User: What surface does this minibinder cover on its target, a TOBE domain-containing protein from Rhodobacterales?

Target: MNFLSVTKTADRLMFGDGQSVAASGKLAELPNGNYMAGFRPNHLEIAKHSPDALEFTATLSVTEITGSETFVHLDHHGERWVGLIHGVHSLDIGKPITVHLDPSHVYIFGEDGRLFAPASYALAA

Starting binder: GRSDFDEFALSDRQFEFMRRMARSLRRSLRSMKSRREKRRLFAANREAFEDFREFRRLIDRYRALVR

Model: It covers several strands and their neighbouring loops. The binder's first helix lies across target F3, M36, F109 and the loop around G113. Its N-terminal loop reaches target F71, H73 and R80, while its second helix and the following loop meet M1, R40 and Y107. Every structure and binding effect here is computed, not measured. Each mutant is compared with the reference, the best design so far.

User: Binder M21, in the first helix, rests against target F3, F109 and G113. Does M21L make the binder less effective?

Model: Yes, it is predicted to be far less effective. No reliable pose emerges. Leucine is also hydrophobic, so the trouble may be its shape, which is forked where methionine is slender.

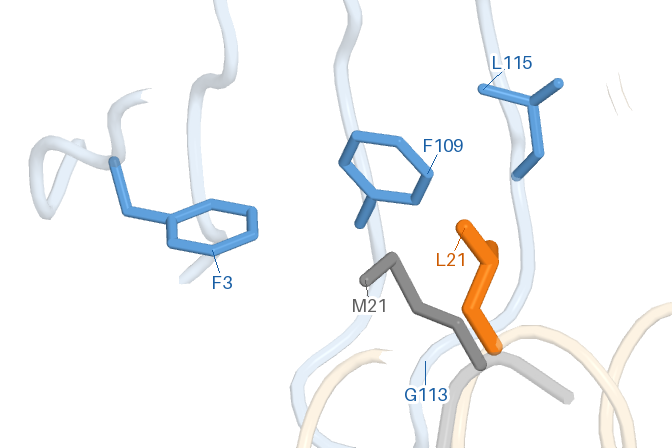
M21L overlaid on the earlier pose near target F3, F109 and G113, with the old side chain gray, the new one orange and target residues blue. In every panel, a dashed line is a polar contact in that particular model; the text counts only contacts that most of the models share.

User: Binder A9, in the N-terminal loop, hydrogen-bonds through its backbone to target R80. How does A9P affect recognition?

Model: Predicted recognition improves greatly, and this becomes the reference. Proline gives up that bond but lies against target H73. Binder F8 gains contact with target P41, and binder M18 with target F3, though binder F49 loses some contacts. A slightly larger, compact side chain may seat this loop better.

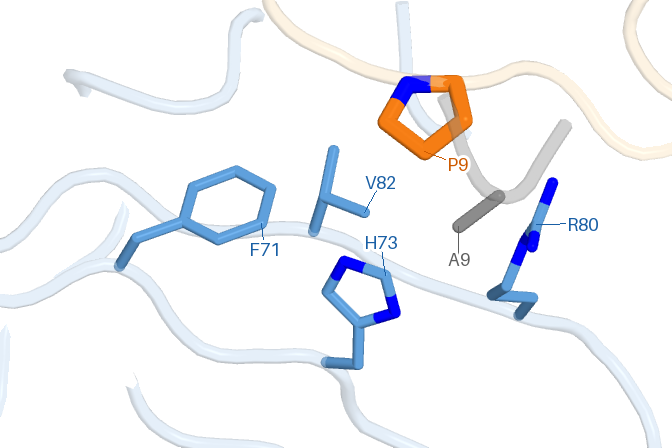
A9P with target F71, H73, R80 and V82.

User: Binder E7 has no steady contact, F17 nestles among target F3, M36, F109, E111 and G113, and E47 hydrogen-bonds to target Y107. Does E7Y+F17Y+E47S make the binder stick better?

Model: No, predicted binding is much worse, with no dependable placement. A hydroxyl at position 17 may suit those largely nonpolar surroundings poorly, but the other edits could also be responsible.

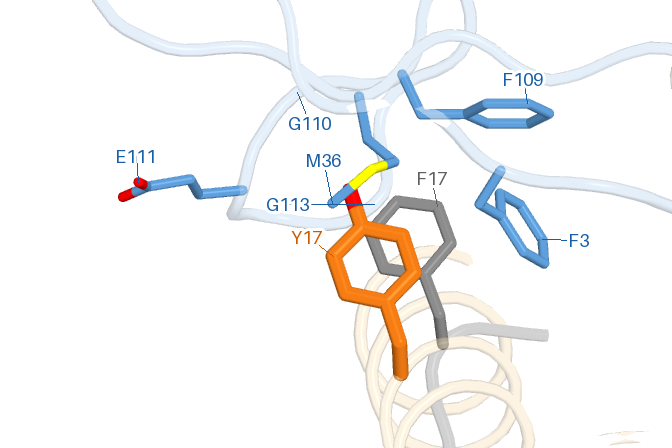
F17Y with target F3, M36, F109 and G113.

User: Binder A48, in the second helix, touches target M1 and Y107. Evaluate A48I: better, worse or equivalent?

Model: A worse binder, by prediction. Isoleucine keeps both neighbours and reaches target F109, but binder N45 leaves target L115, and binder E7 comes near the like-charged target E64. The extra bulk may shift the binder, costing more than the added contact provides.

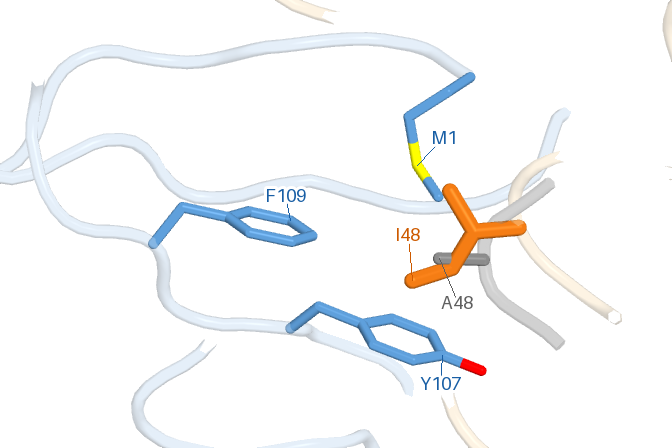
A48I with target M1, Y107 and F109.

User: Would F17L alone be a step backward, given the ring's place among target F3, M36 and F109?

Model: Yes, predicted binding worsens sharply, and the binder finds no trustworthy pose. Hydrophobicity alone seems insufficient here. The broad, flat ring probably fills the space between the target's aromatic residues in a way leucine cannot.

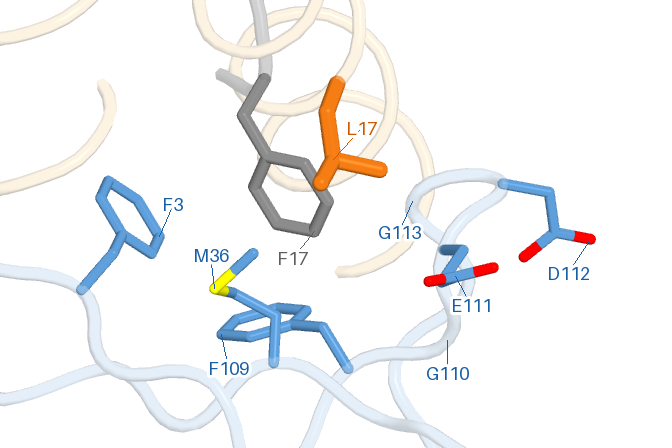
F17L with target F3, M36, F109 and E111.

User: Binder F17 occupies that same patch, A48 touches target M1 and Y107, and D51 forms a salt bridge with target R40. Does F17M+A48D+D51Q leave the binder less effective?

Model: Yes, far less effective in the prediction, and its position is uncertain. The mutant removes a ring, puts charge at a nonpolar contact and neutralises a salt-bridge partner. Any of these could matter.

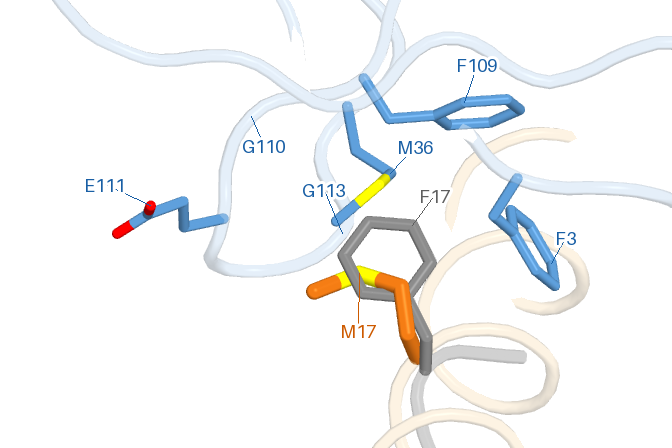
F17M with target F3, M36, F109 and G113.

User: What does M21H do to recognition, replacing the methionine beside target F3, F109 and G113?

Model: Predicted recognition suffers badly, with no credible arrangement of the complex. Histidine's rigid, polar ring is probably a poor match for this hydrophobic spot.

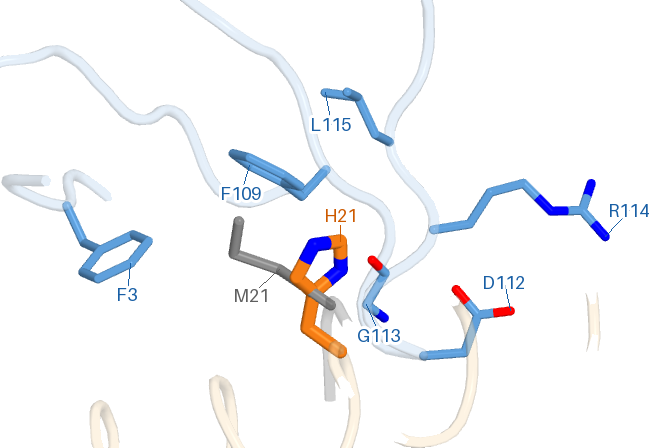
M21H with target F3, F109, G113 and L115.

User: Binder F8 contacts target P41, F71, V82 and L84, S11 grazes target R80, and F17 sits against target F3 and F109. Does F8Y+S11T+F17R help the binder stick?

Model: No, binding is expected to be much worse, and no convincing pose results. Arginine among nonpolar residues is a plausible cause, although the edits at 8 and 11 cannot be cleared.

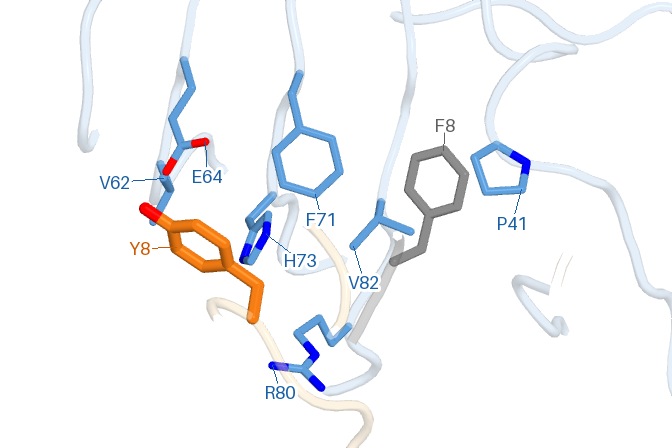
F8Y overlaid on the earlier pose near target P41, F71, H73 and V82.

User: Binder F52, in the loop after the second helix, leans on target M1. Is F52L better, worse or equivalent?

Model: Worse, as modelled. Leucine only brushes target M1, binder A48 loses that residue too, and binder E47 no longer lies against target Y107. The larger ring may help hold this end of the binder in place.

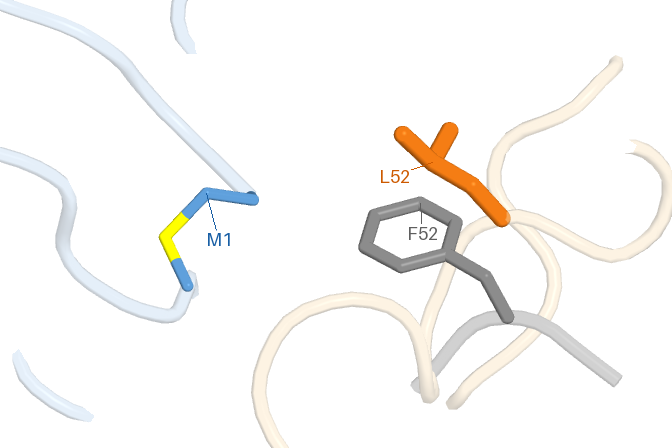
F52L with target M1.

User: Binder S11 skims target R80, F17 meets the patch around target F3, and A48 touches target M1 and Y107. Would S11T+F17L+A48I be a step backward?

Model: Yes, a large predicted step backward, without a reliable pose. F17L and A48I each do harm alone, so this says little about S11T, except that it does not rescue them.

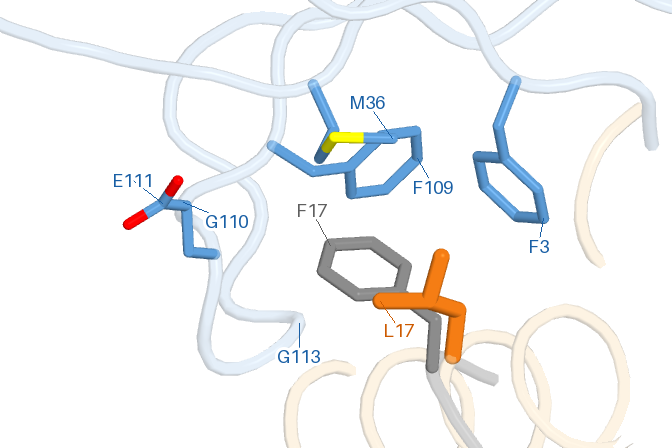
F17L with target F3, M36, F109 and G113.

User: Binder F8 lies among target P41, F71, V82 and L84. Does F8H make the binder less effective?

Model: Yes, much less effective by prediction. Histidine touches and hydrogen-bonds to target H73 but leaves the nonpolar cluster. That bond apparently cannot repay the lost hydrophobic contact.

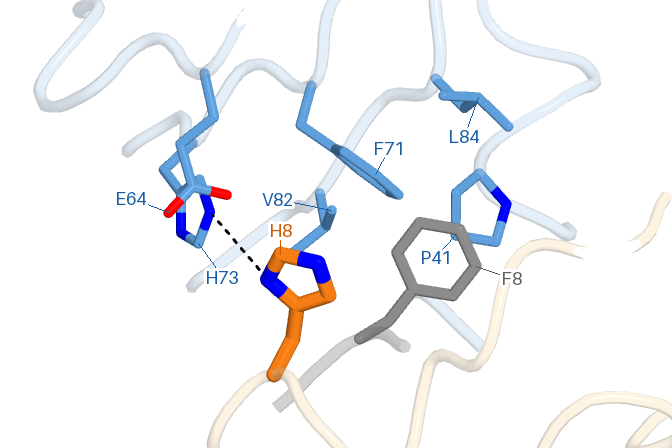
F8H with target F71, H73, V82 and L84.

User: How does F52E affect recognition, replacing the ring that rests on target M1?

Model: Computed recognition suffers greatly. Glutamate still touches target M1 and hydrogen-bonds to its backbone, yet binder Q14 loses its bond to the backbone of target R80, and binder F8 leaves target P41. As with leucine, removing the ring seems to disturb distant contacts, and burying charge may add a cost.

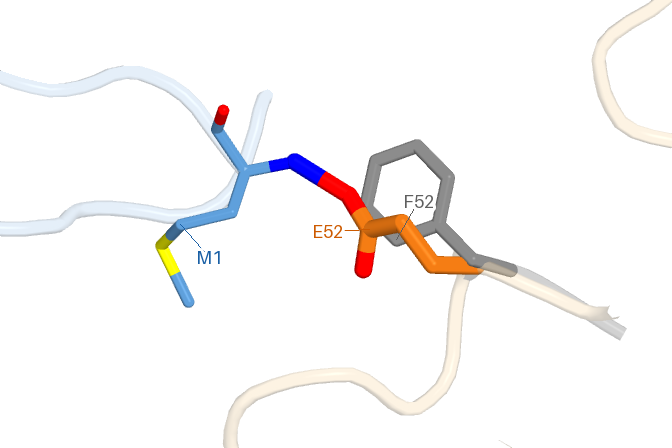
F52E with target M1.

User: Does M21I make the binder stick better than methionine does at target F3, F109 and G113?

Model: No, predicted binding stays roughly where it is, and the reference is unchanged. Isoleucine keeps the same neighbours, with gains and losses elsewhere. This site seems to need both nonpolar character and a suitable shape, though the contacts do not explain why isoleucine fits and leucine does not.

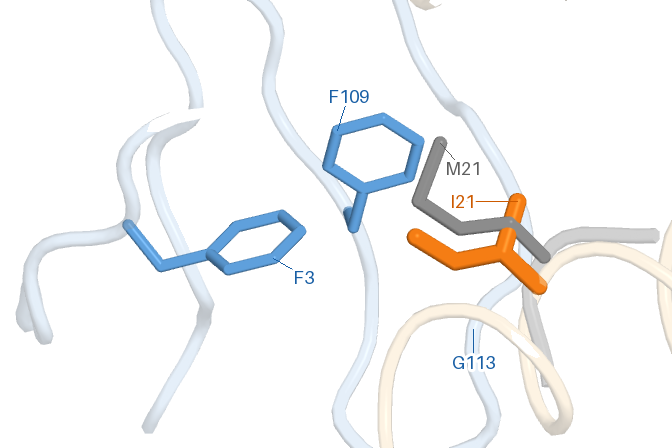
M21I with target F3, F109 and G113.

User: Binder P9 lies against target H73, R13 forms a salt bridge with target E79, and E47 hydrogen-bonds to target Y107. Evaluate P9T+R13K+E47D.

Model: A better binder in the prediction, and the new reference. Threonine meets target F71 and restores the backbone bond to R80, lysine keeps the salt bridge, and aspartate only grazes target R40 and Y107. Binder Q14 adds a hydrogen bond to target N2, while binder F8 loses target P41 and V82. A better-seated loop and first helix may explain the gain, but no single edit can take credit.

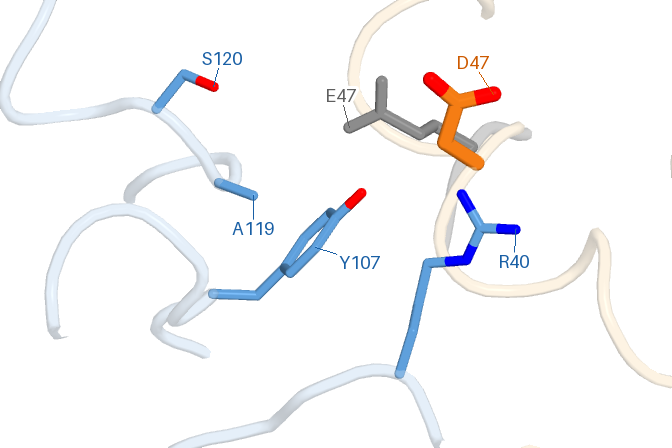
E47D with target R40 and Y107.

User: Binder F5 touches target P41 and F71, K13 pairs with target E79, and A44 meets target P118. Would F5K+K13E+A44K be a step backward?

Model: Yes, predicted binding worsens greatly. Binder K5 trades its nonpolar contacts for a salt bridge with target E64, E13 has no steady partner, and K44 still touches target P118. Binder Q14 also loses bonds to target M1 and N2. Losing the ring and reversing the charge near target E79 are both plausible causes.

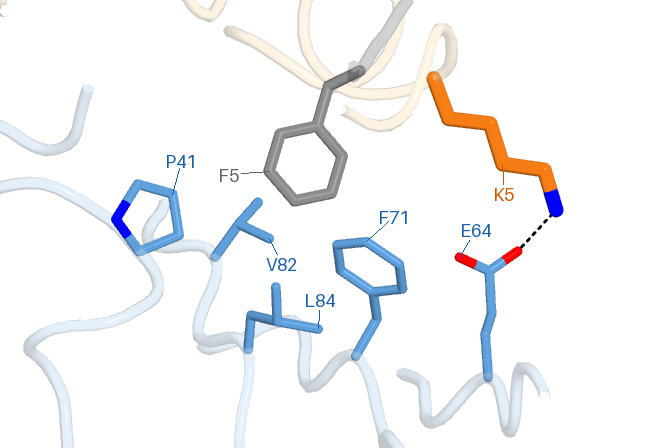
F5K with target P41, E64 and F71.

User: In this reference, binder M21 still contacts target F3, F109 and G113. Does M21H reduce effectiveness here?

Model: Yes, predicted effectiveness again falls steeply, with no dependable pose. The repeat suggests that the mismatch belongs to the site itself.

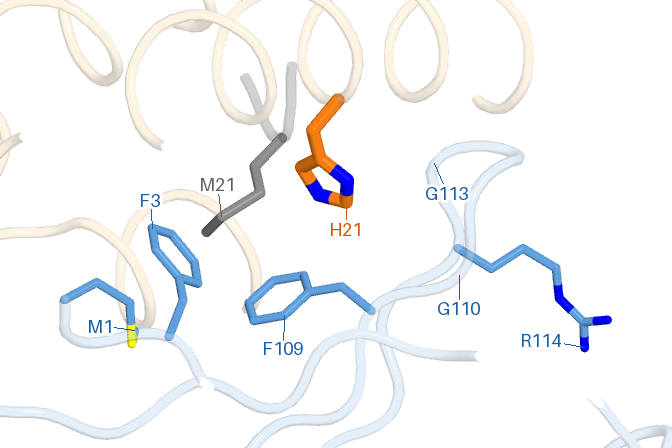
M21H with target F3, F109 and G113.

User: Binder T9 touches target F71 and bonds to R80, L10 brushes target M1 and R80, and F52 now rests on target P41. What does T9E+L10D+F52I do to recognition?

Model: Predicted recognition suffers severely. Binder D10 forms a salt bridge with target R80, but E9 and I52 make no steady contact. Binder F5 leaves target P41 and F71, and binder K13 loses target E79. The new charge pair apparently cannot offset these losses, whichever edit causes them.

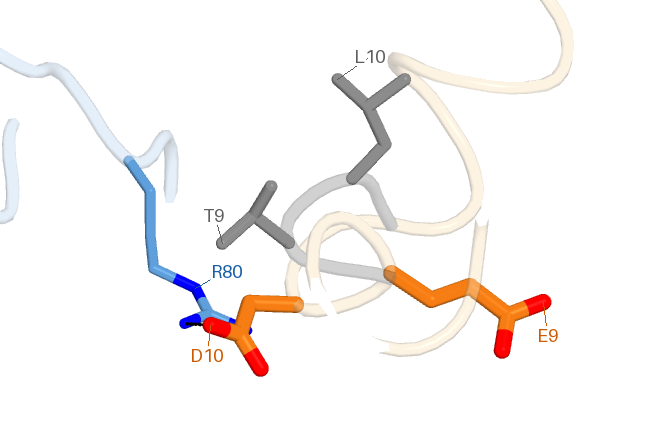
T9E+L10D near target R80, with the old binder overlaid on the new pose.

User: Binder K13 pairs with target E79, F17 fills the patch at target F3, M36 and F109, and S24 skims target D112, G113 and R114. Does K13Y+F17V+S24D make the binder stick better?

Model: No, predicted binding is far worse, and no placement is convincing. Valine probably underfills the patch, tyrosine cannot form the salt bridge, and aspartate may be repelled by target D112. Their separate effects are unknown.

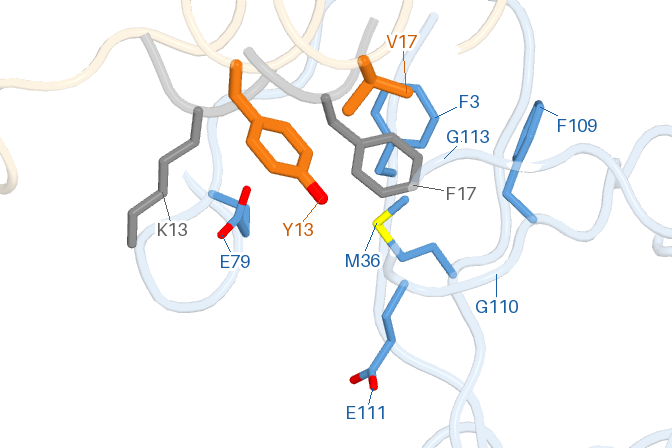
F17V and K13Y with target F3, M36, E79 and F109.

User: Which design comes out best overall?

Model: The one carrying A9T+R13K+E47D relative to the start, reached by way of P9. It is predicted to bind far better than the starting binder, with a confidently modelled interface.

Final binder: GRSDFDEFTLSDKQFEFMRRMARSLRRSLRSMKSRREKRRLFAANRDAFEDFREFRRLIDRYRALVR

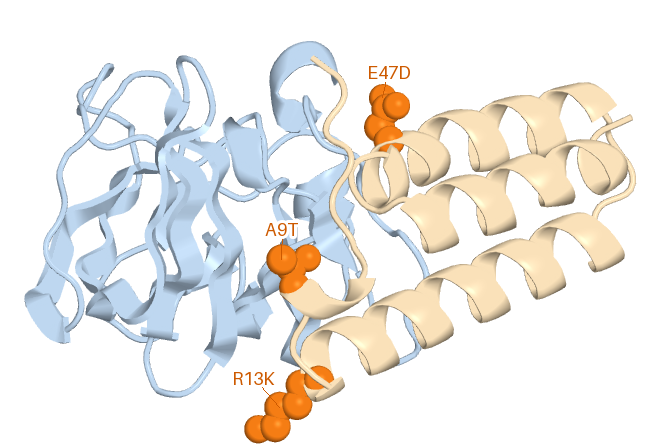
The final complex, with the target pale blue, the binder pale orange and side chains that differ from the start as orange spheres.

User: What does this target want from a binder?

Model: The predictions favor a closely fitted hydrophobic centre against target F3, M36, F109 and G113. That means phenylalanine at binder 17 and methionine or isoleucine at 21. Around it, they favor phenylalanine at binder 8 and 52, small alanine at 48, and a compact residue at 9, either proline or, in the final combination, threonine.

The best design also keeps binder F5 against target P41 and F71, and Q14 hydrogen-bonded to target M1, N2 and R80. It has a positive residue at binder 13 facing target E79 and a negative one at 51 facing target R40. None of these is tested alone, so their support is weaker.

The predictions argue against leucine at binder 17, 21 or 52, histidine at 21, extra bulk at 48, and trading the rings at 8 and 52 for polar side chains, even when a new hydrogen bond appears.